The target is a bacterial Lrp/AsnC ligand binding domain-containing protein.

Target sequence: MLTAFVMIHAAPDKIAAVAQAIADLPHVAEVYSVTGDIDIIAVVRLNDYEQLAEIVPEALSQVPGVLRTNTVLAFRRFSAKDLAAAWDIGVS

Starting nanobody, numbered sequentially along the chain: QLQLVESGGGLVQAGGSMRLSCAASGTIKGILMGWHRQAPGKQRELVAKIFGKLPVYDDSVKGRFTISRDNTKNTVYLQMNSLKVEDTAVYYCAATDFSERNKDYWGQGTQVTVSS

This is the structural model for those sequences.
Amino acid sequence: MLTAFVMIHAAPDKIAAVAQAIADLPHVAEVYSVTGDIDIIAVVRLNDYEQLAEIVPEALSQVPGVLRTNTVLAFRRFSAKDLAAAWDIGVS
Amino acid sequence: QLQLVESGGGLVQAGGSMRLSCAASGTIKGILMGWHRQAPGKQRELVAKIFGKLPVYDDSVKGRFTISRDNTKNTVYLQMNSLKVEDTAVYYCAATDFSERNKDYWGQGTQVTVSS
């Protein structure tokens, strides 16, 4: 499962509508309106890098009110379970 | 106003195949299209949806059903293979138009009955 974080600038009067539209798109797991210089962060999860590359430029460009996007791909997820498994390897 | 008309439903034996069609009265380009179903006494549930070229499926139909679209005919299809008795339901076409504040449109449904 691949994960991407998409930072989105939206028309100021359309942020809520844009966020809801993005949340309804296939493979979008979570959408947040945020503070700071960007308006929305979307979490996209797919098994296919080529499909992930398509959803960001083509699907998002069709949502009215999206001004620009910047995408960051996640390489590795870390969790507490990974650390617990390492400690369970044992002693000696 | 987008109007949606489903067709292609009917009676089919388990293990069989059927293709549903949804004709839209206007362009479906840039529209989120989907299929939902409702079995007797159950709530309506999502089967598949597609935006652009990107489909997503409910786990119960993955590998058996395929959603596709033809923007030149303003038509969305649901190819249903390896049908099971539990696929029996009324199937509804749905559309969400993001340019109209995410307005939803629904068809009137087509019955699919899978006999054992």

All structures here are computed rather than measured, so every effect on binding should be read as a prediction.

The first candidate carries F51Y in the nanobody's CDR2 and comes out behind in the prediction against the starting design, which serves as the reference. F51 lies against target residues L25, P26, A59 and Q62, a largely nonpolar patch. Tyrosine keeps the ring but adds a hydroxyl, which may be costly to bury there. The candidate cannot be placed reliably on the target, so this explanation rests on the old contacts alone.

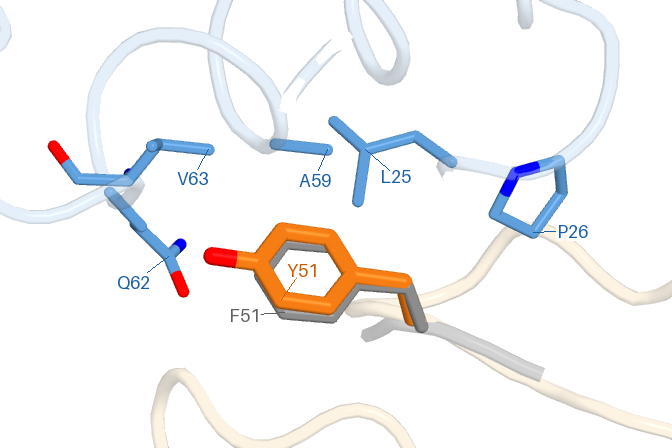
F51Y beside target L25, P26, A59 and Q62, with the old side chain in gray, the new one in orange and target residues in blue. Dashes in these pictures mark polar contacts in a single prediction; a bond that most other predictions lack is treated as absent in the text.

The same substitution in CDR3, F98Y, gives a large predicted loss. In the reference, F98 sits among target A21, L25 and P64, none of whose side chains can form a hydrogen bond. A hydroxyl here would plausibly give up its water without finding a new partner, and the tyrosine variant has no dependable modeled complex.

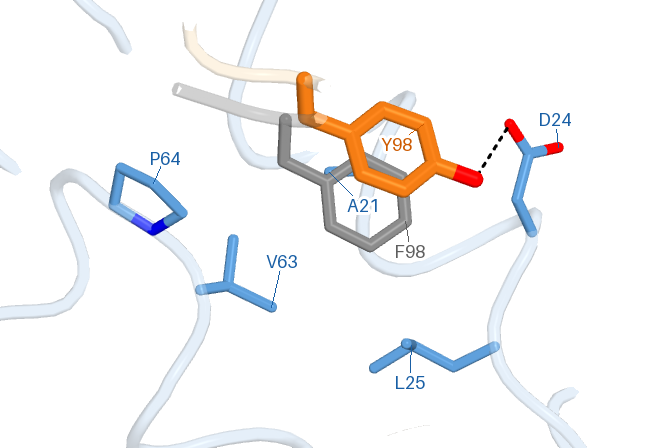
F98Y with target A21, D24, L25, V63 and P64.

One residue further along CDR3, S99A brings a predicted loss. S99 only grazes target P64, yet with alanine the nanobody's placement becomes uncertain. So light a contact does not explain the result, although the serine hydroxyl might help shape the loop that presents F98.

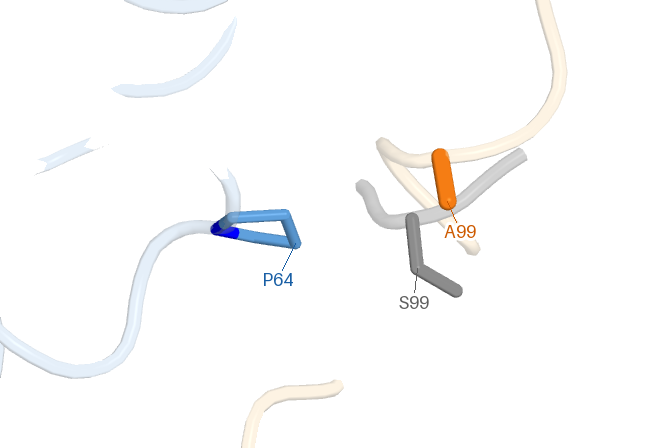
S99A next to target P64.

In CDR1, L32N also comes out behind in the prediction. L32 rests against target D24, and a polar amide might seem a natural neighbor for an acid, but no well-defined binding arrangement emerges with asparagine. Leucine may provide a better shape or more nonpolar surface. Being next to a charged residue does not by itself call for a polar side chain.

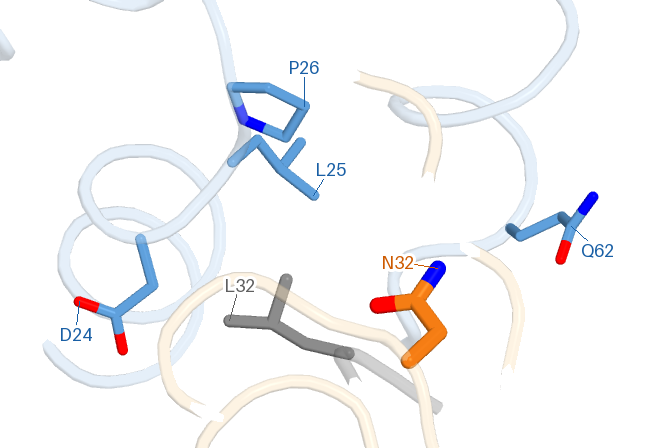
L32N near target D24, L25, P26 and Q62.

Placing an acid in CDR2 with F51E produces a large predicted loss. The substitution removes the ring that covers target L25, P26, A59 and Q62, and leaves the binding geometry unresolved. A carboxylate is much harder to strip of water than a hydroxyl, which may be why glutamate fares worse than tyrosine at this position.

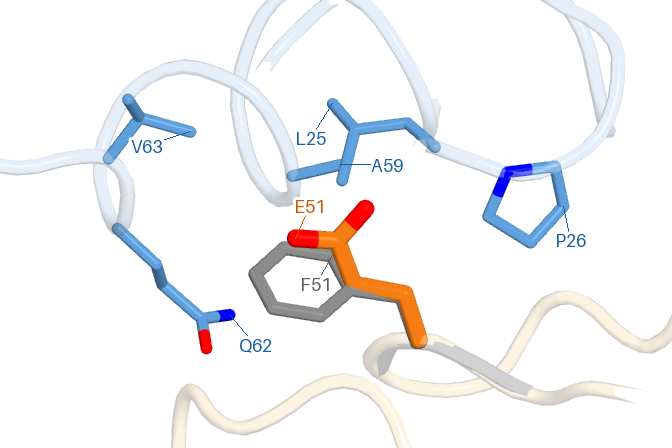
F51E laid onto the reference pose, with target L25, P26, A59, Q62 and V63.

R101D reverses a charge in CDR3 and yields a large predicted gain. R101 has no consistent partner on the target, and D101 only brushes target A17. Its neighbors, however, engage more fully: F98 now reaches target V63, and N102 settles against target A21. The benefit therefore seems indirect, perhaps arising from a better-seated loop or more favorable electrostatics. This candidate becomes the reference, and D101 is carried forward.

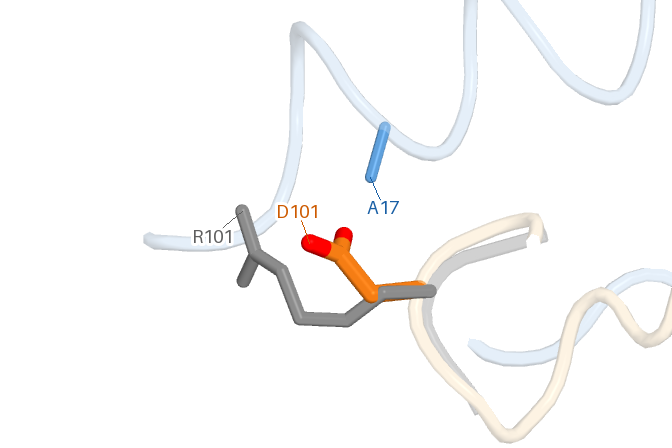
R101D beside target A17.

On this new background, F51Y is tested again and gives a predicted loss. This time the modeled complex is clear enough to read. Y51 keeps the contacts with target L25, P26 and A59 but loses the one with Q62. The hydroxyl may nudge the ring from its preferred position, and the agreement between the two backgrounds suggests a local preference for phenylalanine.

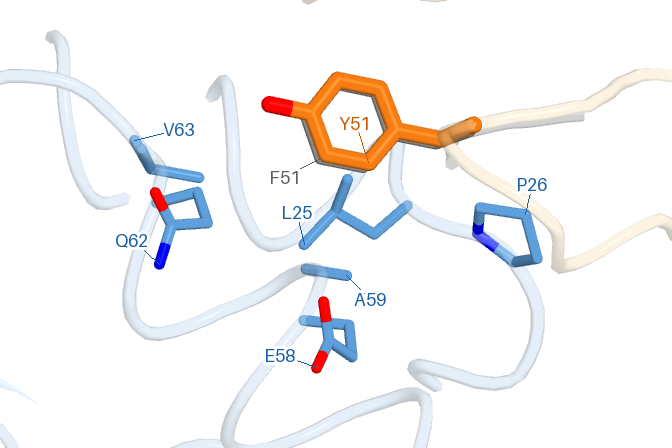
F51Y among target L25, P26, E58, A59, Q62 and V63.

With L32I in CDR1, the candidate falls far behind in the prediction. Leucine leans on target D24, whereas the isoleucine variant finds no reliable placement. The two side chains have the same atoms and similar hydrophobicity, but isoleucine branches closer to the backbone. Taken with L32N, this suggests that the position depends on leucine's shape as well as its nonpolar character.

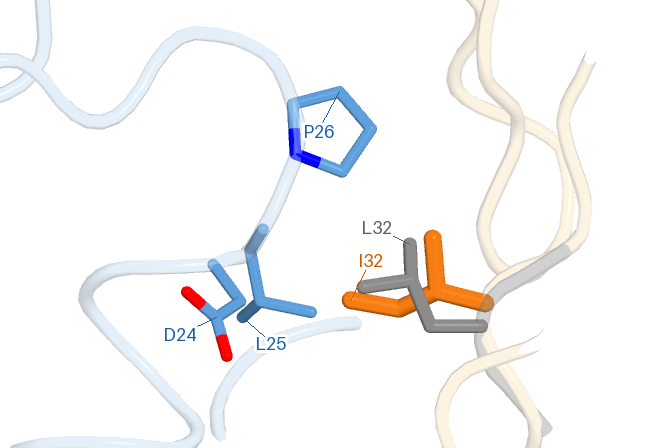
L32I with target D24, L25 and P26.

Removing a CDR3 side chain through N102G causes a large predicted loss. N102 forms a hydrogen bond to the backbone of target A17 and lies against A21 in the same helix, while G102 makes no lasting contact. F98 also loses target V63, which F51 picks up instead. The asparagine probably fastens the loop to the helix, and glycine's flexibility may add to the cost of removing it.

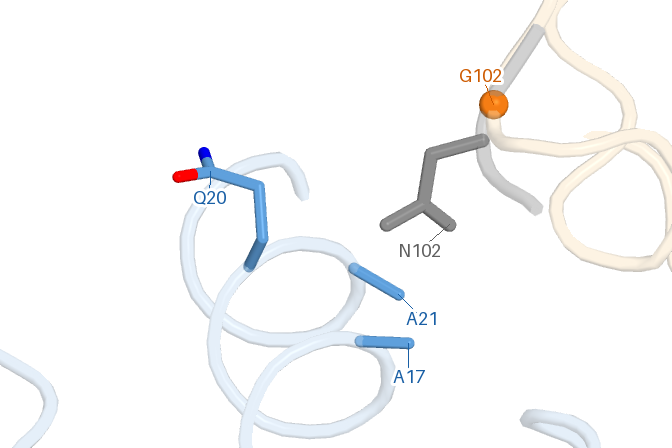
N102G opposite target A17, Q20 and A21.

Repeated in the presence of D101, F98Y again comes out far behind in the prediction. The phenylalanine now touches target V63 as well as A21, L25 and P64, so its partners remain entirely nonpolar. With tyrosine, the complex is once more poorly defined. The site appears to lack either the room or the polar partner that a hydroxyl needs.

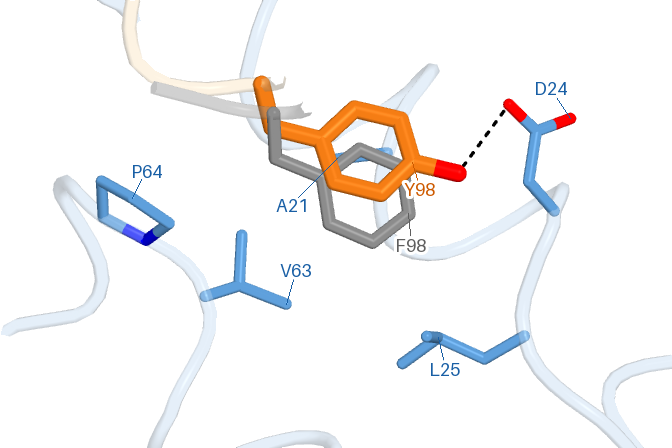
F98Y amid target A21, D24, L25, V63 and P64.

The CDR2 substitution I50V leaves the prediction essentially unchanged. Isoleucine and valine both make only marginal contact with target P26. Valine retains the branching near the backbone and is just one carbon smaller, a carbon that seems to contribute little. The reference keeps I50.

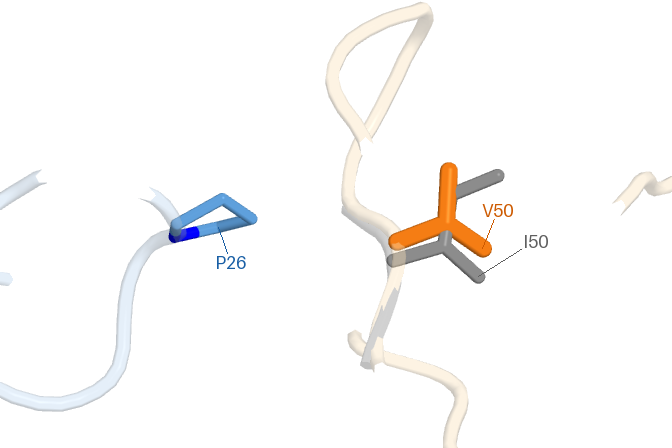
I50V near target P26.

Enlarging the same residue with I50F results in a large predicted loss. The faint contact between I50 and target P26 hardly accounts for this, and the variant offers no trustworthy complex to inspect. One possibility is that the rigid ring crowds the nanobody's own structure and displaces its neighbors K49 and F51. A position that tolerates a smaller residue need not tolerate a larger one.

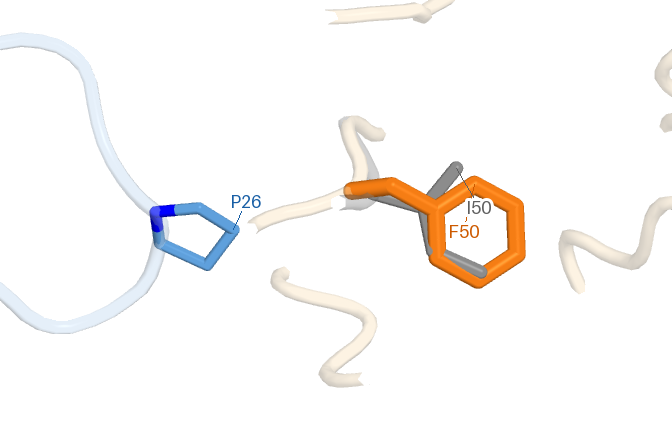
I50F superimposed on the reference pose, beside target P26.

F51R introduces a positive charge into CDR2, and the predicted loss is large. Where phenylalanine spreads over target L25, P26, A59 and Q62, the arginine variant has no settled binding mode. Both glutamate and arginine do badly here, so the likely difficulty is putting a charge of either sign on a mostly nonpolar surface while giving up the ring.

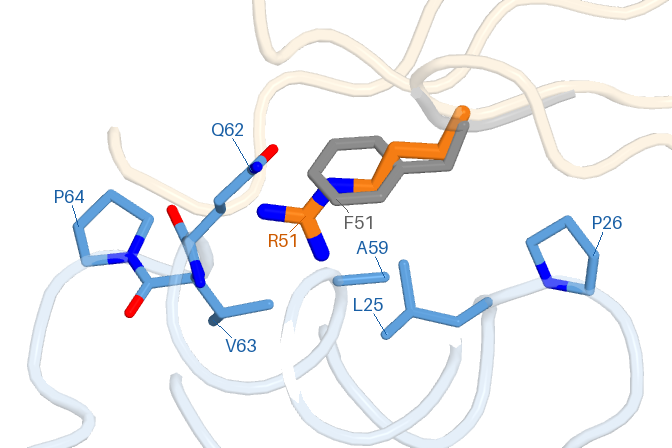
F51R laid onto the reference pose, with target L25, P26, A59, Q62, V63 and P64.

Further along CDR2, L54I comes out behind in the prediction. In the reference, L54 contacts target P26, I55 and V56. Isoleucine keeps the first two but trades target V56 for target E54. Meanwhile, the nanobody's K49 loses its contact with target P26, and its P55 loses a backbone hydrogen bond to target H27. Moving the branch point apparently disturbs how this whole stretch meets the target loop.

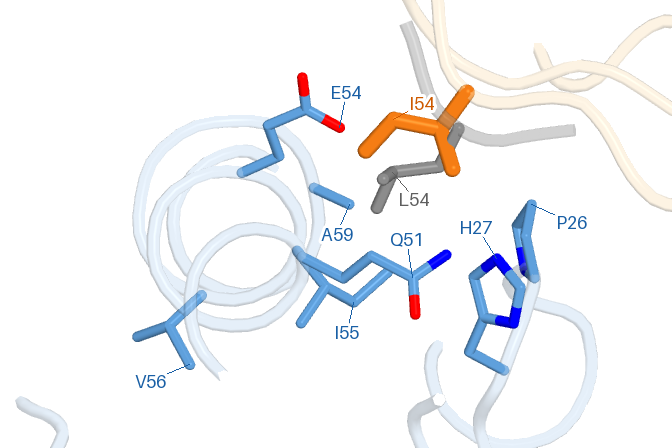
L54I with target P26, H27, E54, I55 and V56.

Substituting the nanobody's own V56 in CDR2, as V56E, gives a predicted gain. Valine lies against target P26 and H27. Glutamate preserves both contacts and adds a hydrogen bond to the backbone of H27. Its methylene groups can plausibly stand in for valine's nonpolar surface while its carboxylate accepts the bond. Unlike at position 51, an acid here has an identifiable polar partner. The candidate, carrying E56 and D101, becomes the reference.

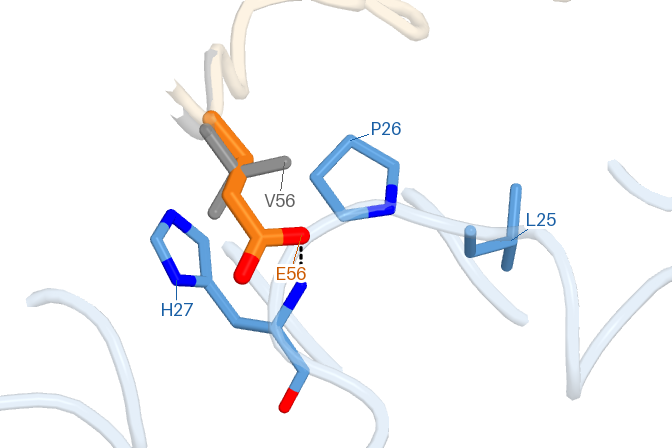
V56E alongside target L25, P26 and H27.

K49Y, at the start of CDR2, leads to a large predicted loss. K49 donates a hydrogen bond to the backbone of target D24 and runs alongside P26, and the tyrosine variant cannot be positioned with any certainty. Lysine's flexible chain suits the task of bringing an amino group to a backbone carbonyl. Tyrosine can also donate a hydrogen bond, but its bulky ring probably cannot reproduce that geometry.

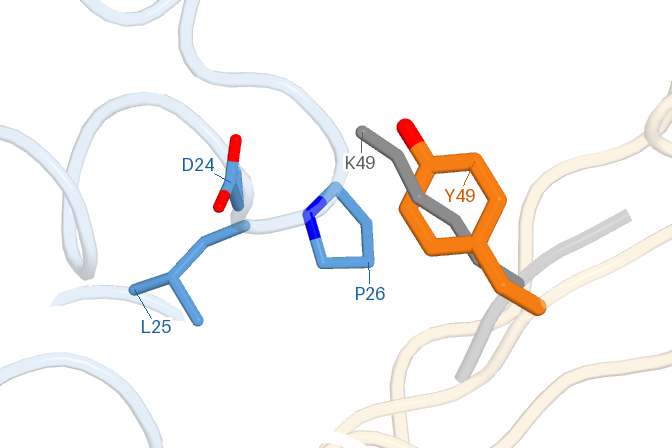
K49Y facing target D24, L25 and P26.

An aromatic substitution in CDR3, N102F, puts the candidate behind in the prediction. F102 lies along target A17, Q20 and A21 but cannot make asparagine's hydrogen bond to the A17 backbone. F98 also gains target D24 and loses target V63. The predicted loss is smaller than with glycine, which suggests that nonpolar contact recovers part of what asparagine provides without fully replacing it.

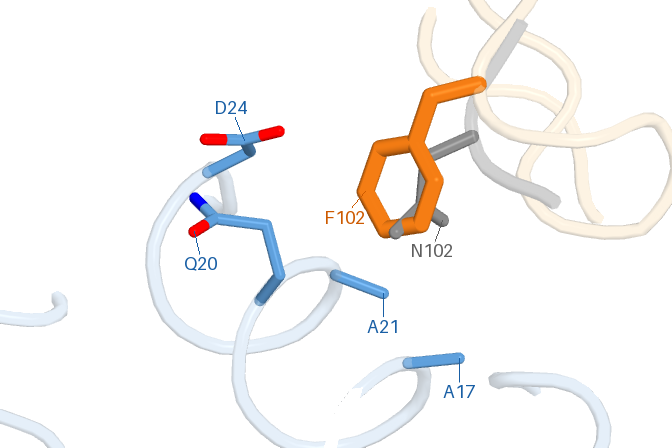
N102F with target A17, Q20, A21 and D24.

The candidate with F51I in CDR2 comes out far behind in the prediction. Isoleucine is nonpolar, like the ring it replaces against target L25, P26, A59 and Q62, yet no convincing complex results. Hydrophobicity alone thus seems insufficient. Of the replacements tried here, tyrosine costs the least, consistent with a need for a broad, flat aromatic surface.

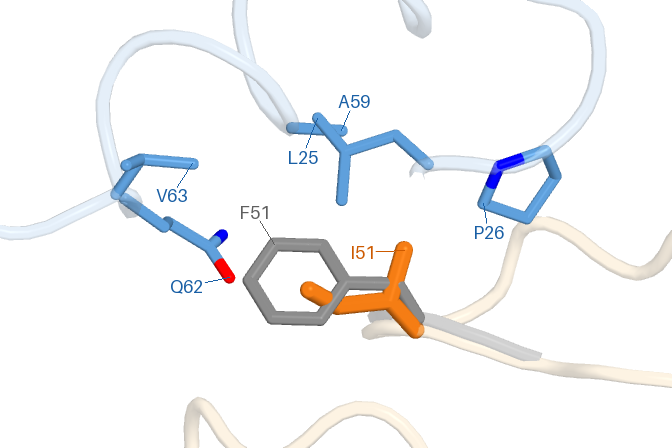
F51I overlaid on the reference pose, with target L25, P26, A59, Q62 and V63.

Shortening the CDR2 acid with E56D leaves the candidate about level with the reference in the prediction. Like glutamate, aspartate contacts target P26 and H27 and forms a hydrogen bond to the H27 backbone. The shared carboxylate appears to matter more than the length of the chain that carries it. The reference retains E56.

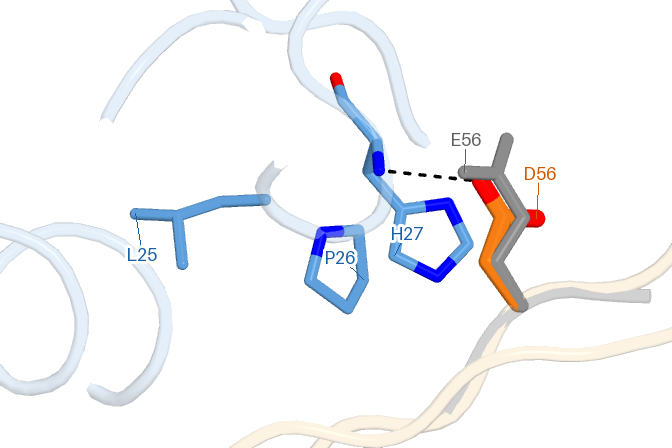
E56D beside target L25, P26 and H27.

The best design overall combines V56E and R101D. It shows a large predicted gain over the start, and its interface is modeled with moderate confidence.

Final sequence: QLQLVESGGGLVQAGGSMRLSCAASGTIKGILMGWHRQAPGKQRELVAKIFGKLPEYDDSVKGRFTISRDNTKNTVYLQMNSLKVEDTAVYYCAATDFSEDNKDYWGQGTQVTVSS

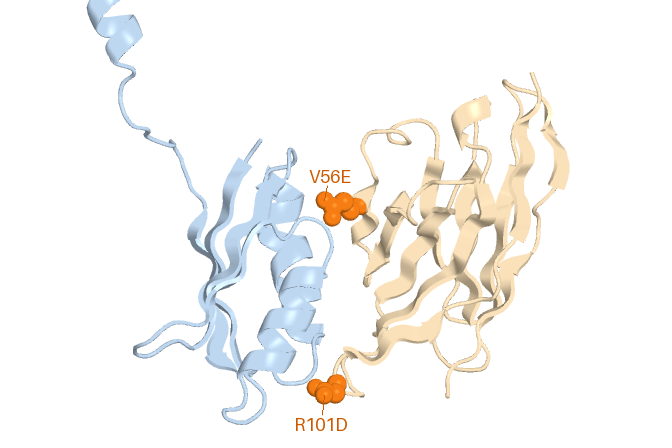
The whole final complex, with the target in pale blue, the nanobody in pale orange and the side chains changed by V56E and R101D as orange spheres.

Against this target, the predictions favor a binder that lays two phenylalanines on adjoining, mostly nonpolar patches. F51 covers target L25, P26, A59 and Q62, while F98 covers target A21, L25, V63 and P64. Leucines support them at binder position 32, against target D24, and at position 54, against target P26, H27 and I55.

Around these contacts, the predictions favor hydrogen bonds to the target's backbone: from K49 to target D24, from N102 to target A17, and from both the P55 backbone and an acid at binder position 56 to target H27. Glutamate and aspartate serve about equally as that acid. Aspartate is strongly preferred to arginine at binder position 101, apparently through its effect on neighboring CDR3 residues, and serine is preferred to alanine at 99, for reasons the contacts leave open.

The changes that the predictions argue against are a hydroxyl on either phenylalanine, a charged or aliphatic replacement for F51, isoleucine in place of either leucine, asparagine at binder position 32, and an aromatic ring at 49 or 50. They also argue against giving up the hydrogen bond made by N102, even for a larger side chain that touches more of the target helix.